Designing an antibody against a DUF3145 domain-containing protein

A tryptophan in a helix near the end of the target chain is the most distinctive residue of this site, which also spans several strands and loops. The target is a DUF3145 domain-containing protein from Actinomycetes, possibly a single domain of it, and the binder is an antibody Fv. All structures and binding effects here are computed, and none has been measured.

Target sequence: MQRRSTQGVVFVHACPKALCQHVDWALERVIGAPVSLSWAEQPAQHGAYRAEVAWTGATGTGAKLVAALKAWPMLRFEVTEEPSQGSDGERMMYVPGHGVFRAPMSANGDLMVSEQQLRHLAATSGSGESFRHGLDALLGAAWDDDLEVYRHAGDGAPISWLHQVV

Starting design: VH: EVQLVQSGAEVKKPGESLKISCKGSGYTFTDSWIGWVRQMPGKGLEWMGVIYPKYSPTRYSPSFQGQVTISADKSISTAYLQWSSLKASDTAMYYCARTRLRRSSYFYPFQFDVWGKGTTVTVSS VL: QSVLTQPPSASGTPGQRVTISCSGSSSNINIIFVYWYQQLPGTAPKLFIYRNNKRASGVPDRFSGSKSGTSASLAISGLRSEDEADYYCAALLSNPTILVFGTGTKVTVL

Predicted structure:
Amino acid sequence: MQRRSTQGVVFVHACPKALCQHVDWALERVIGAPVSLSWAEQPAQHGAYRAEVAWTGATGTGAKLVAALKAWPMLRFEVTEEPSQGSDGERMMYVPGHGVFRAPMSANGDLMVSEQQLRHLAATSGSGESFRHGLDALLGAAWDDDLEVYRHAGDGAPISWLHQVV
Amino acid sequence: EVQLVQSGAEVKKPGESLKISCKGSGYTFTDSWIGWVRQMPGKGLEWMGVIYPKYSPTRYSPSFQGQVTISADKSISTAYLQWSSLKASDTAMYYCARTRLRRSSYFYPFQFDVWGKGTTVTVSS
Amino acid sequence: QSVLTQPPSASGTPGQRVTISCSGSSSNINIIFVYWYQQLPGTAPKLFIYRNNKRASGVPDRFSGSKSGTSASLAISGLRSEDEADYYCAALLSNPTILVFGTGTKVTVL
Repeated sequence: MQRRSTQGVVFVHACPKALCQHVDWALERVIGAPVSLSWAEQPAQHGAYRAEVAWTGATGTGAKLVAALKAWPMLRFEVTEEPSQGSDGERMMYVPGHGVFRAPMSANGDLMVSEQQLRHLAATSGSGESFRHGLDALLGAAWDDDLEVYRHAGDGAPISWLHQVV
Repeated sequence: EVQLVQSGAEVKKPGESLKISCKGSGYTFTDSWIGWVRQMPGKGLEWMGVIYPKYSPTRYSPSFQGQVTISADKSISTAYLQWSSLKASDTAMYYCARTRLRRSSYFYPFQFDVWGKGTTVTVSS
Repeated sequence: QSVLTQPPSASGTPGQRVTISCSGSSSNINIIFVYWYQQLPGTAPKLFIYRNNKRASGVPDRFSGSKSGTSASLAISGLRSEDEADYYCAALLSNPTILVFGTGTKVTVL
């Protein structure tokens, strides 16, 4: 069965130097085209490198990229897949200690939460605080909070203020 | 409804300082990047830089690094563009624009889906 | 400094197809995504195309974008008088991650 074509981005926030070439090969194997990322030092983590690449491929390639990269549990990375005909987009994040976050993504890039997920959350939450924690979990807050320092390291923000916002 | 409201037109002399503002409403201000774009009279658009108001990191275009200061006050949902010493060549229209970074991806901080109406700055002796 | 070059003008009669190119001035430009903005006279720019080929909300189907290597294209099929405007491409570059606007194209409907 022929899958619809789509596109997305892989952003590797933290990768040890020794793994950078192996990540290139893993991405190349999934994408089916040559990959040679421009790795740069990650200021948020000594000895780690970061890189990004836009990709094109069949629908479902985003999940395959995540599966390939999570074989290295020390990596920090994100993968997006744009919507295609008959399929929602997807936002995926991996952080050591939290594992994989996945959620459907609209054409505008908003995360989507189903009516059923919201009804379940409301039915199982005993307090407003419990509800807010559950909503944060559905939206991937723990992953975003971890990744923020990596995303913004080297963008003119001093490292000291990053520690204050955590 | 999402809006970016910019401060009014400015007429200045070379050497004066200036700080213009961009106030966001109708959305969570800290969930987006705010960018600044210059358009000189009769010319095209020039990206100046962006700020993420939640933590205040900035990215500047190489052409504007050291020439202006971008800042934000998230408590009043306002971003700023500031000159310490204006030049006649700073005469232009200045737009602020928003990109919804948090939900899309941090790879796409420059998808400007909402724009202010612009602030005209005239610098003449 | 990297520049995205567009033709200064393009024209057509109503119903025609007009194509606007957007290409990097250097062979080493690494483009992640291309965006297109329409600017009507006296107004702020409006996002029309994002991430190479997606239409923004409210943008007619006759507008389409594409990207191939270091170049991109905006096509307007079925040109209408209301399409008379300036059009700017913008590219998200990688390493460093910055935005560059194209030089702009004035579209005239004859």

Heavy-chain residues carry the prefix H:, light-chain residues carry L:, and target residues, such as that tryptophan, W161, have none. Numbering runs sequentially along each chain. Each round is compared with the incumbent, the best design up to that point.

1. Does H:T58S/H:Y108G undermine what the starting design does well? Yes, it is predicted to, and the start remains the incumbent. H:T58 in CDR-H2 shares a backbone hydrogen bond with D155, and H:Y108 in CDR-H3 grazes T80 and E82. The variant cannot be placed reliably, so its contacts are unknown. Trading a ring for glycine is the more drastic change, but either substitution could be responsible.

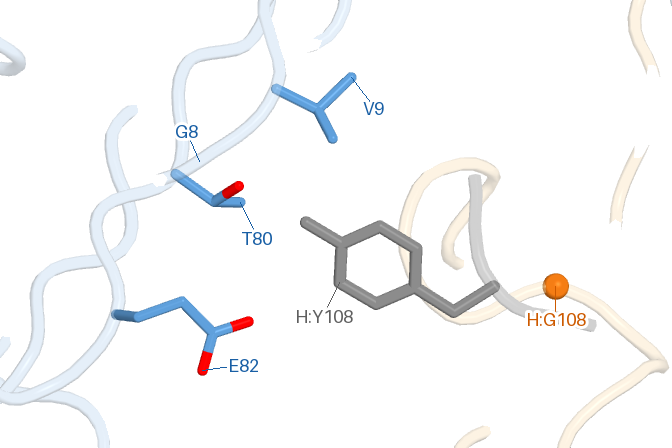
H:Y108G near T80 and E82, with the old side chain in gray, the new in orange and target residues in blue. Here and below, any dashes link polar atoms that lie close in one sampled model; some don't hold up in repeat predictions, and the text doesn't count them.

2. Is the interaction likely to be reinforced by H:R102D? No, it is likely left as is, and the incumbent stays. This CDR-H3 arginine has no lasting contact, and the aspartate only brushes N108 and D110. H:F107 gains contact with R91, while H:R59 loses its packing against D155. The position may be too loosely engaged for a charge reversal to matter.

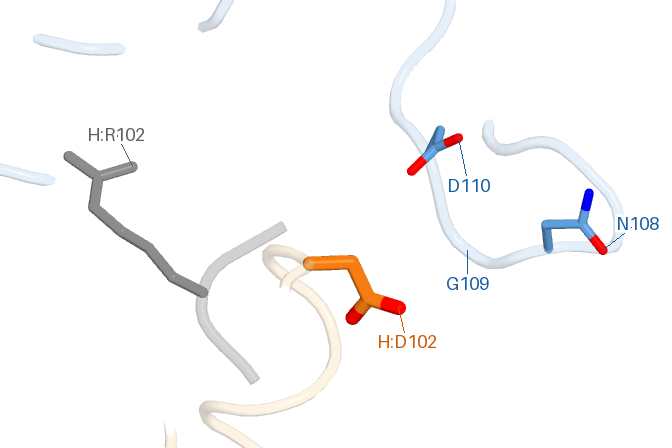
H:R102D near N108, G109 and D110, with the old binder overlaid on the new pose.

3. Is H:F107L/L:S94G worth synthesizing for tighter binding? Probably not, as predicted binding looks unchanged. H:F107 in CDR-H3 lies against F11 and E78, and leucine keeps only F11. Glycine gives up the contact that L:S94 in CDR-L3 makes with E52. L:I32 picks up A54, and H:R59 no longer rests against D155. Leucine may preserve enough hydrophobic contact, but neither substitution is kept.

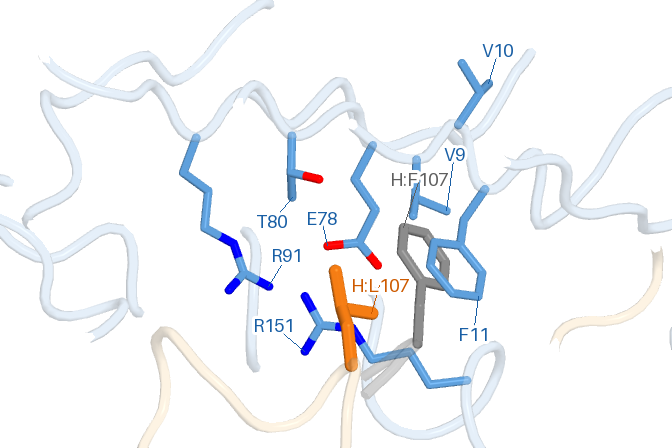
H:F107L among V9, F11, E78 and T80.

4. True or false: would H:S104L outperform the incumbent? False, the two are predicted to tie, and the serine stays. From CDR-H3 it skims R91, M105, N108 and G109, whereas leucine settles against T80. Exchanging faint contacts for a little nonpolar packing apparently adds nothing overall.

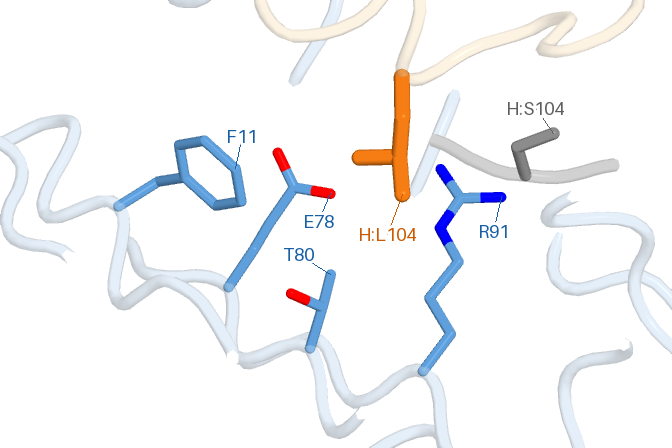
H:S104L near F11, E78, T80 and R91, with the old binder overlaid on the new pose.

5. Plainly, does L:N53H help or harm binding? It harms predicted binding and is dropped. The CDR-L2 asparagine only just reaches Q7, and the histidine variant yields no trustworthy model of the complex. The ring may fit poorly here, but so faint a contact does not explain the loss.

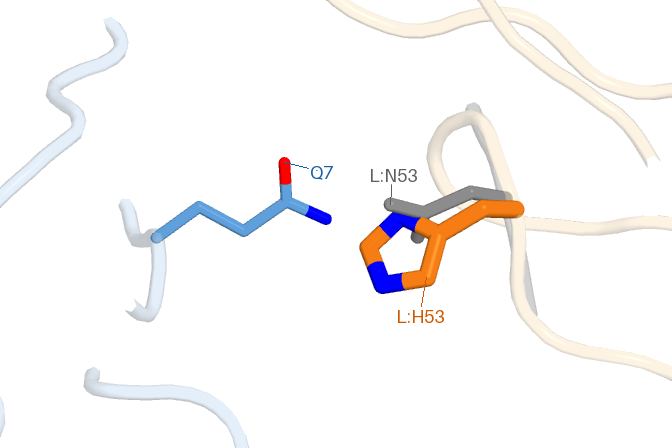
L:N53H beside Q7, with the variant overlaid on the earlier design's pose.

6. Does H:Y55L/H:P57A/H:Y106E undermine the incumbent's hold? Yes, by prediction it does, and all three are discarded. In CDR-H2, H:Y55 lies against E148, W161 and V165, and H:P57 against H152 and A157. In CDR-H3, H:Y106 hydrogen-bonds to E148 and rests against it, R151 and H152. The variant's placement is uncertain. Removing these rings together plausibly strips the grip on the helices, though the blame cannot be divided from this round.

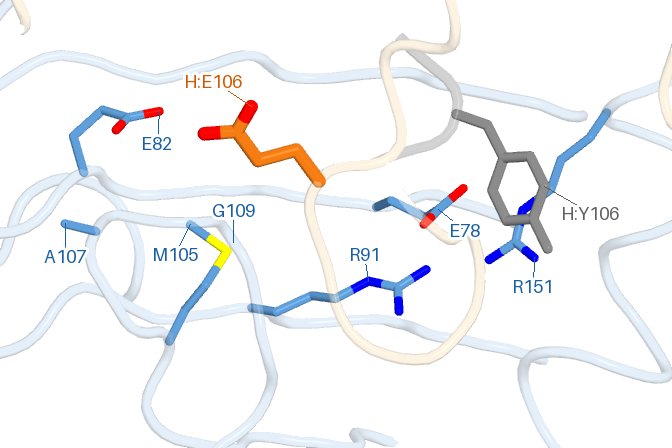
H:Y106E near E78, E82, R91 and R151, with the variant overlaid on the earlier design's pose.

7. Is the interaction likely to be reinforced by H:Y106E alone? No, it is likely undermined, and the tyrosine stays. Again no dependable pose emerges. Glutamate lacks the ring that meets R151 and H152, and it brings negative charge to a position that hydrogen-bonds with acidic E148. This substitution suffices for a predicted loss, which does not clear its two companions in round 6.

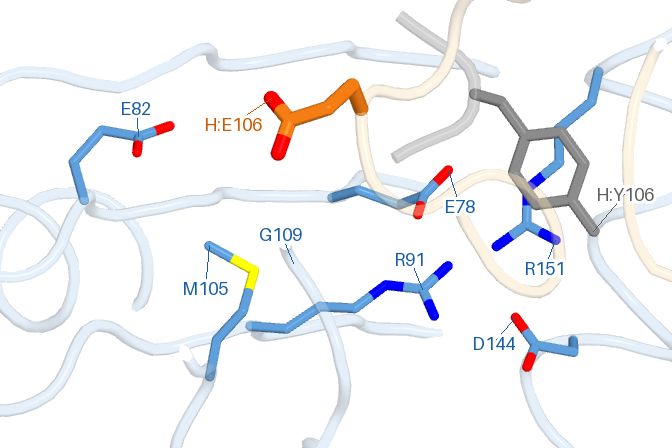
H:Y106E near R91, D144 and R151, with the variant overlaid on the earlier design's pose.

8. Is H:S104G/L:K54H worth synthesizing? Yes, it likely is: predicted binding improves, and the pair becomes the incumbent. In place of the serine's faint contacts, H:G104 hydrogen-bonds to R91 through its backbone. In CDR-L2, L:K54 merely rests against E82, whereas histidine hydrogen-bonds to it. H:Y108 also gains G109. Glycine may let the loop approach more closely, and histidine may aim its donor better, but neither can claim the gain alone.

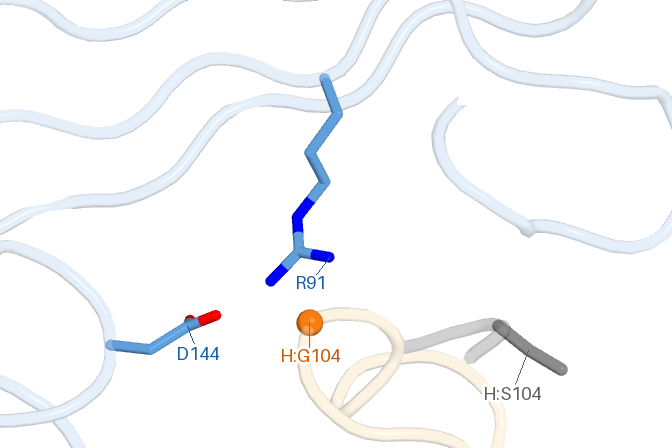
H:S104G near R91 and D144, with the old binder overlaid on the new pose.

9. True or false: would H:G104Q/L:N95Y/L:T97Y outperform the incumbent? False, a tie is predicted, and none is kept. Glutamine trades the bond to R91 for one to the N108 backbone. In CDR-L3, L:Y95 gives up the asparagine's bonds to S38 and E52, but meets A40 and hydrogen-bonds to R50. L:Y97 keeps the threonine's bond to E52 and adds packing against E52 and F11. Elsewhere, contacts with L111 and A107 appear, while the H:R102 salt bridge to D110 and the H:Y108 contact with G109 go. Gains and losses seem to cancel.

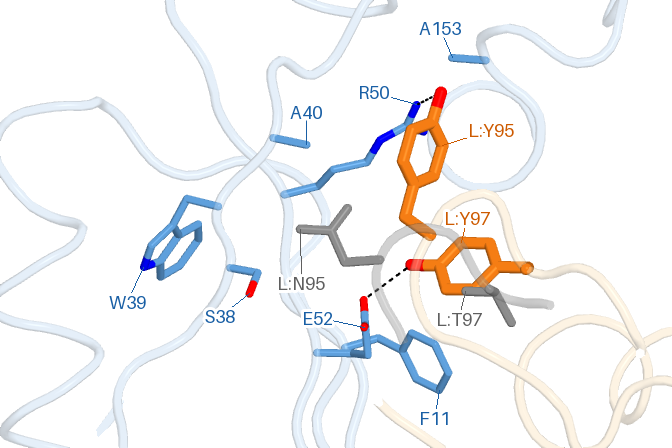
L:N95Y/L:T97Y among F11, S38, A40, R50 and E52.

10. Put plainly, does H:P109G help or harm? It helps predicted binding and joins the incumbent. Neither residue at this CDR-H3 position stays in touch with the target, and the variant even loses the H:R102 bridge to D110 and the H:Y108 contact with G109. The contacts do not explain the gain. One possibility is that removing proline's backbone constraint lets the loop settle more comfortably.

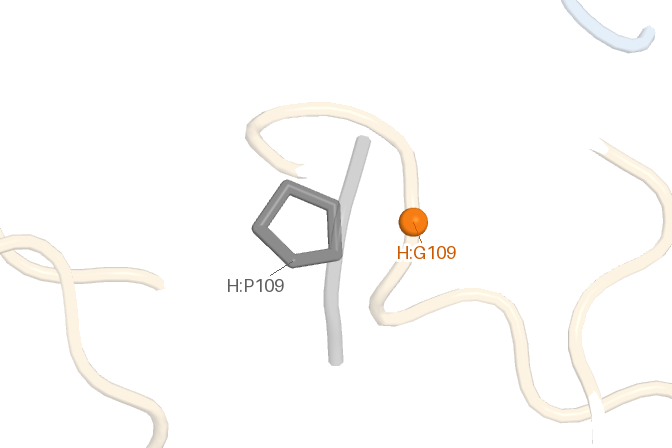
H:P109G, with no target residue close enough to be drawn.

11. Does L:I32L undermine what the incumbent does well? No, it is predicted to build on it and is carried forward. The CDR-L1 isoleucine sits against V9 and E52, and leucine keeps both while reaching V53. L:R51 loses a backbone bond to Q7. Since the two side chains are equal in size, leucine's more distant branch point probably suits this strand surface better.

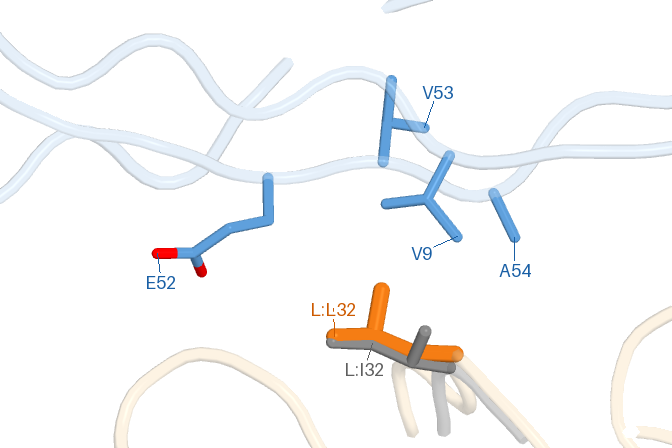
L:I32L against V9, E52, V53 and A54.

12. Is the interaction likely to be reinforced by H:K54Y/L:N30Q/L:T97R? Yes, it likely is, and all three enter the incumbent. H:54 in CDR-H2 makes no lasting contact as either residue, and L:Q30 in CDR-L1 loses the asparagine's bond to the E52 backbone. L:T97 only grazes E52 in the incumbent's model, whereas arginine forms a salt bridge with it. H:R103 gains E148, H:F107 gains V9, and H:Y106 bonds to the R151 backbone. H:G104 loses a bond to R151, and L:N52 and L:N53 let go of Q7. The salt bridge is the most appealing explanation, but it is not tested separately.

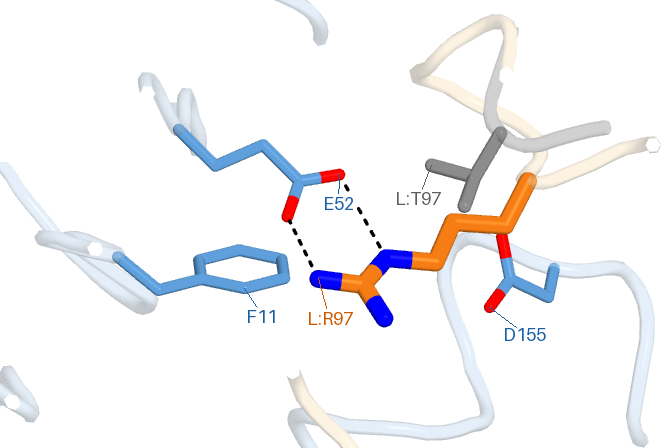
L:T97R near F11, E52 and D155.

13. Is H:P57V/H:F107L worth synthesizing? Probably not, since modelled binding is about the same, and the incumbent stands. Valine keeps the proline's contact with W161. Leucine leaves V9 and F11, keeps E78 and adds T80. H:R59 gains a bond to the D155 backbone, while H:Y108 loses E82 and L:F33 loses G8. As in round 3, a variant with leucine at H:107 holds level, suggesting that an aromatic ring is not essential there.

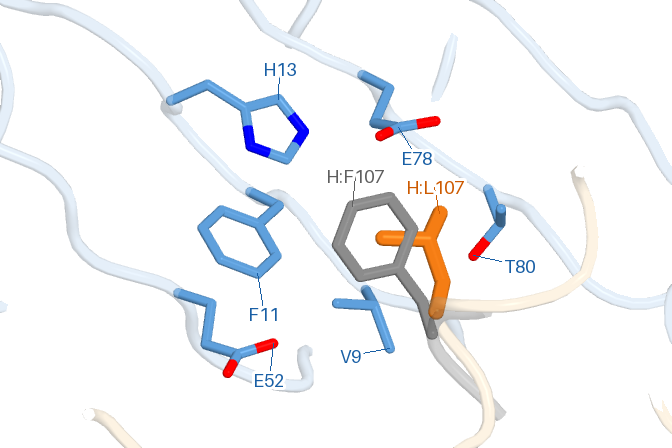
H:F107L among V9, F11, E78 and T80.

14. True or false: would H:P57V alone outperform the incumbent? False, they are predicted to tie, so proline stays. Valine touches H152 and A157 as well as W161, and H:F107 gains R91, to no evident benefit. Either compact nonpolar residue seems to serve. This also suggests that H:F107L is roughly neutral in round 13.

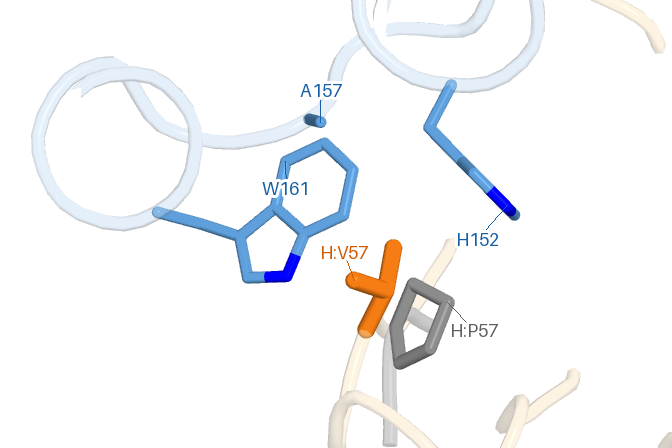
H:P57V beside H152, A157 and W161.

15. In plain terms, does L:N95A help or harm? It harms predicted binding and is rejected. The asparagine hydrogen-bonds to R50 and the S38 backbone and rests against A40, and alanine keeps none of this. H:R59 and L:H54 gain bonds to D155 and Q7, but H:Y106 loses its bond to R151 and H:Y108 slips off E82. With tyrosine tolerated in the round 9 combination, the position appears to need reach and a polar group.

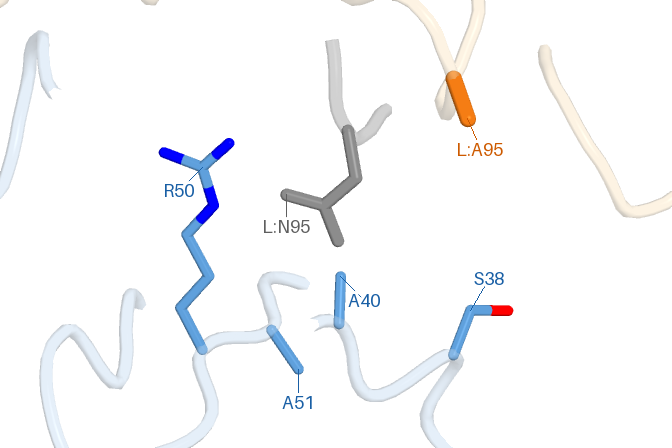
L:N95A near S38, A40 and R50.

16. Does H:Y106F undermine the incumbent's hold? Yes, it is predicted to, and tyrosine is retained. H:Y106 bonds to the R151 backbone and lies against R151 and H152, whereas phenylalanine makes no persistent contact. H:F107 loses V9 and L:F33 loses G8, although H:R102 gains a bond to the L139 backbone. Only a hydroxyl is removed, so that group probably anchors the ring. Given the glutamate result, ring and hydroxyl seem to work together.

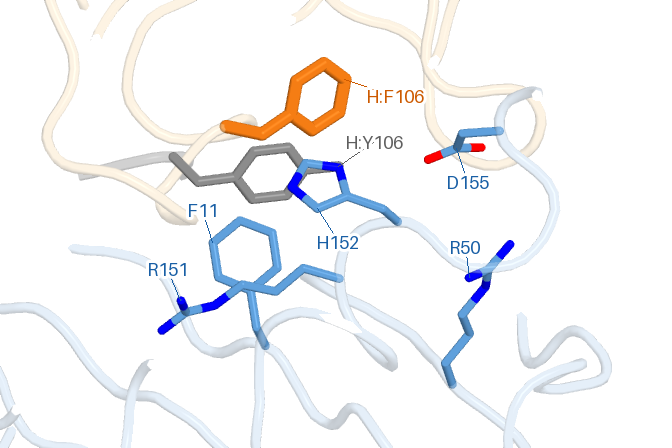
H:Y106F near R151, H152 and D155.

The best design overall is the incumbent from round 12, which carries H:K54Y/H:S104G/H:P109G/L:N30Q/L:I32L/L:K54H/L:T97R. It is predicted to bind far better than the start, and its interface is modelled with confidence.

Final design: VH: EVQLVQSGAEVKKPGESLKISCKGSGYTFTDSWIGWVRQMPGKGLEWMGVIYPYYSPTRYSPSFQGQVTISADKSISTAYLQWSSLKASDTAMYYCARTRLRRGSYFYGFQFDVWGKGTTVTVSS VL: QSVLTQPPSASGTPGQRVTISCSGSSSNIQILFVYWYQQLPGTAPKLFIYRNNHRASGVPDRFSGSKSGTSASLAISGLRSEDEADYYCAALLSNPRILVFGTGTKVTVL

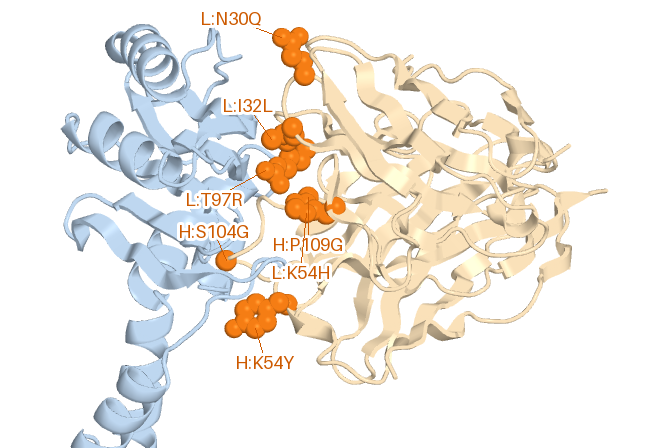
The final complex, with the target in pale blue, the binder in pale orange and side chains that differ from the start as orange spheres.

What does this target want from a binder? On the helices, the predictions favor tyrosine at H:106 against R151 and H152, and a compact nonpolar residue, proline or valine, at H:57 beside W161. The rings of H:W33 and H:Y55 complete that patch in the model. On the strands they favor hydrophobic side chains: leucine at L:32, and phenylalanine or leucine at H:107. At L:95 they favor a side chain able to reach and hydrogen-bond with R50.

The target's acidic residues are met by arginines in the final model: H:R59 with D155, H:R100 with D110, H:R103 with D145, L:R51 with E82 and L:R97 with E52. L:H54 adds a hydrogen bond to E82. Within CDR-H3, glycine is favored at H:109 and possibly at H:104, although the support for H:G104, L:H54 and L:R97 comes only from combined substitutions.

The predictions argue against glutamate or phenylalanine at H:106, alanine at L:95, histidine at L:53 and the H:T58S/H:Y108G pair. They also give little reason to add contacts for their own sake, since the new ones made by H:V57 and H:L104 leave predicted binding about where it is.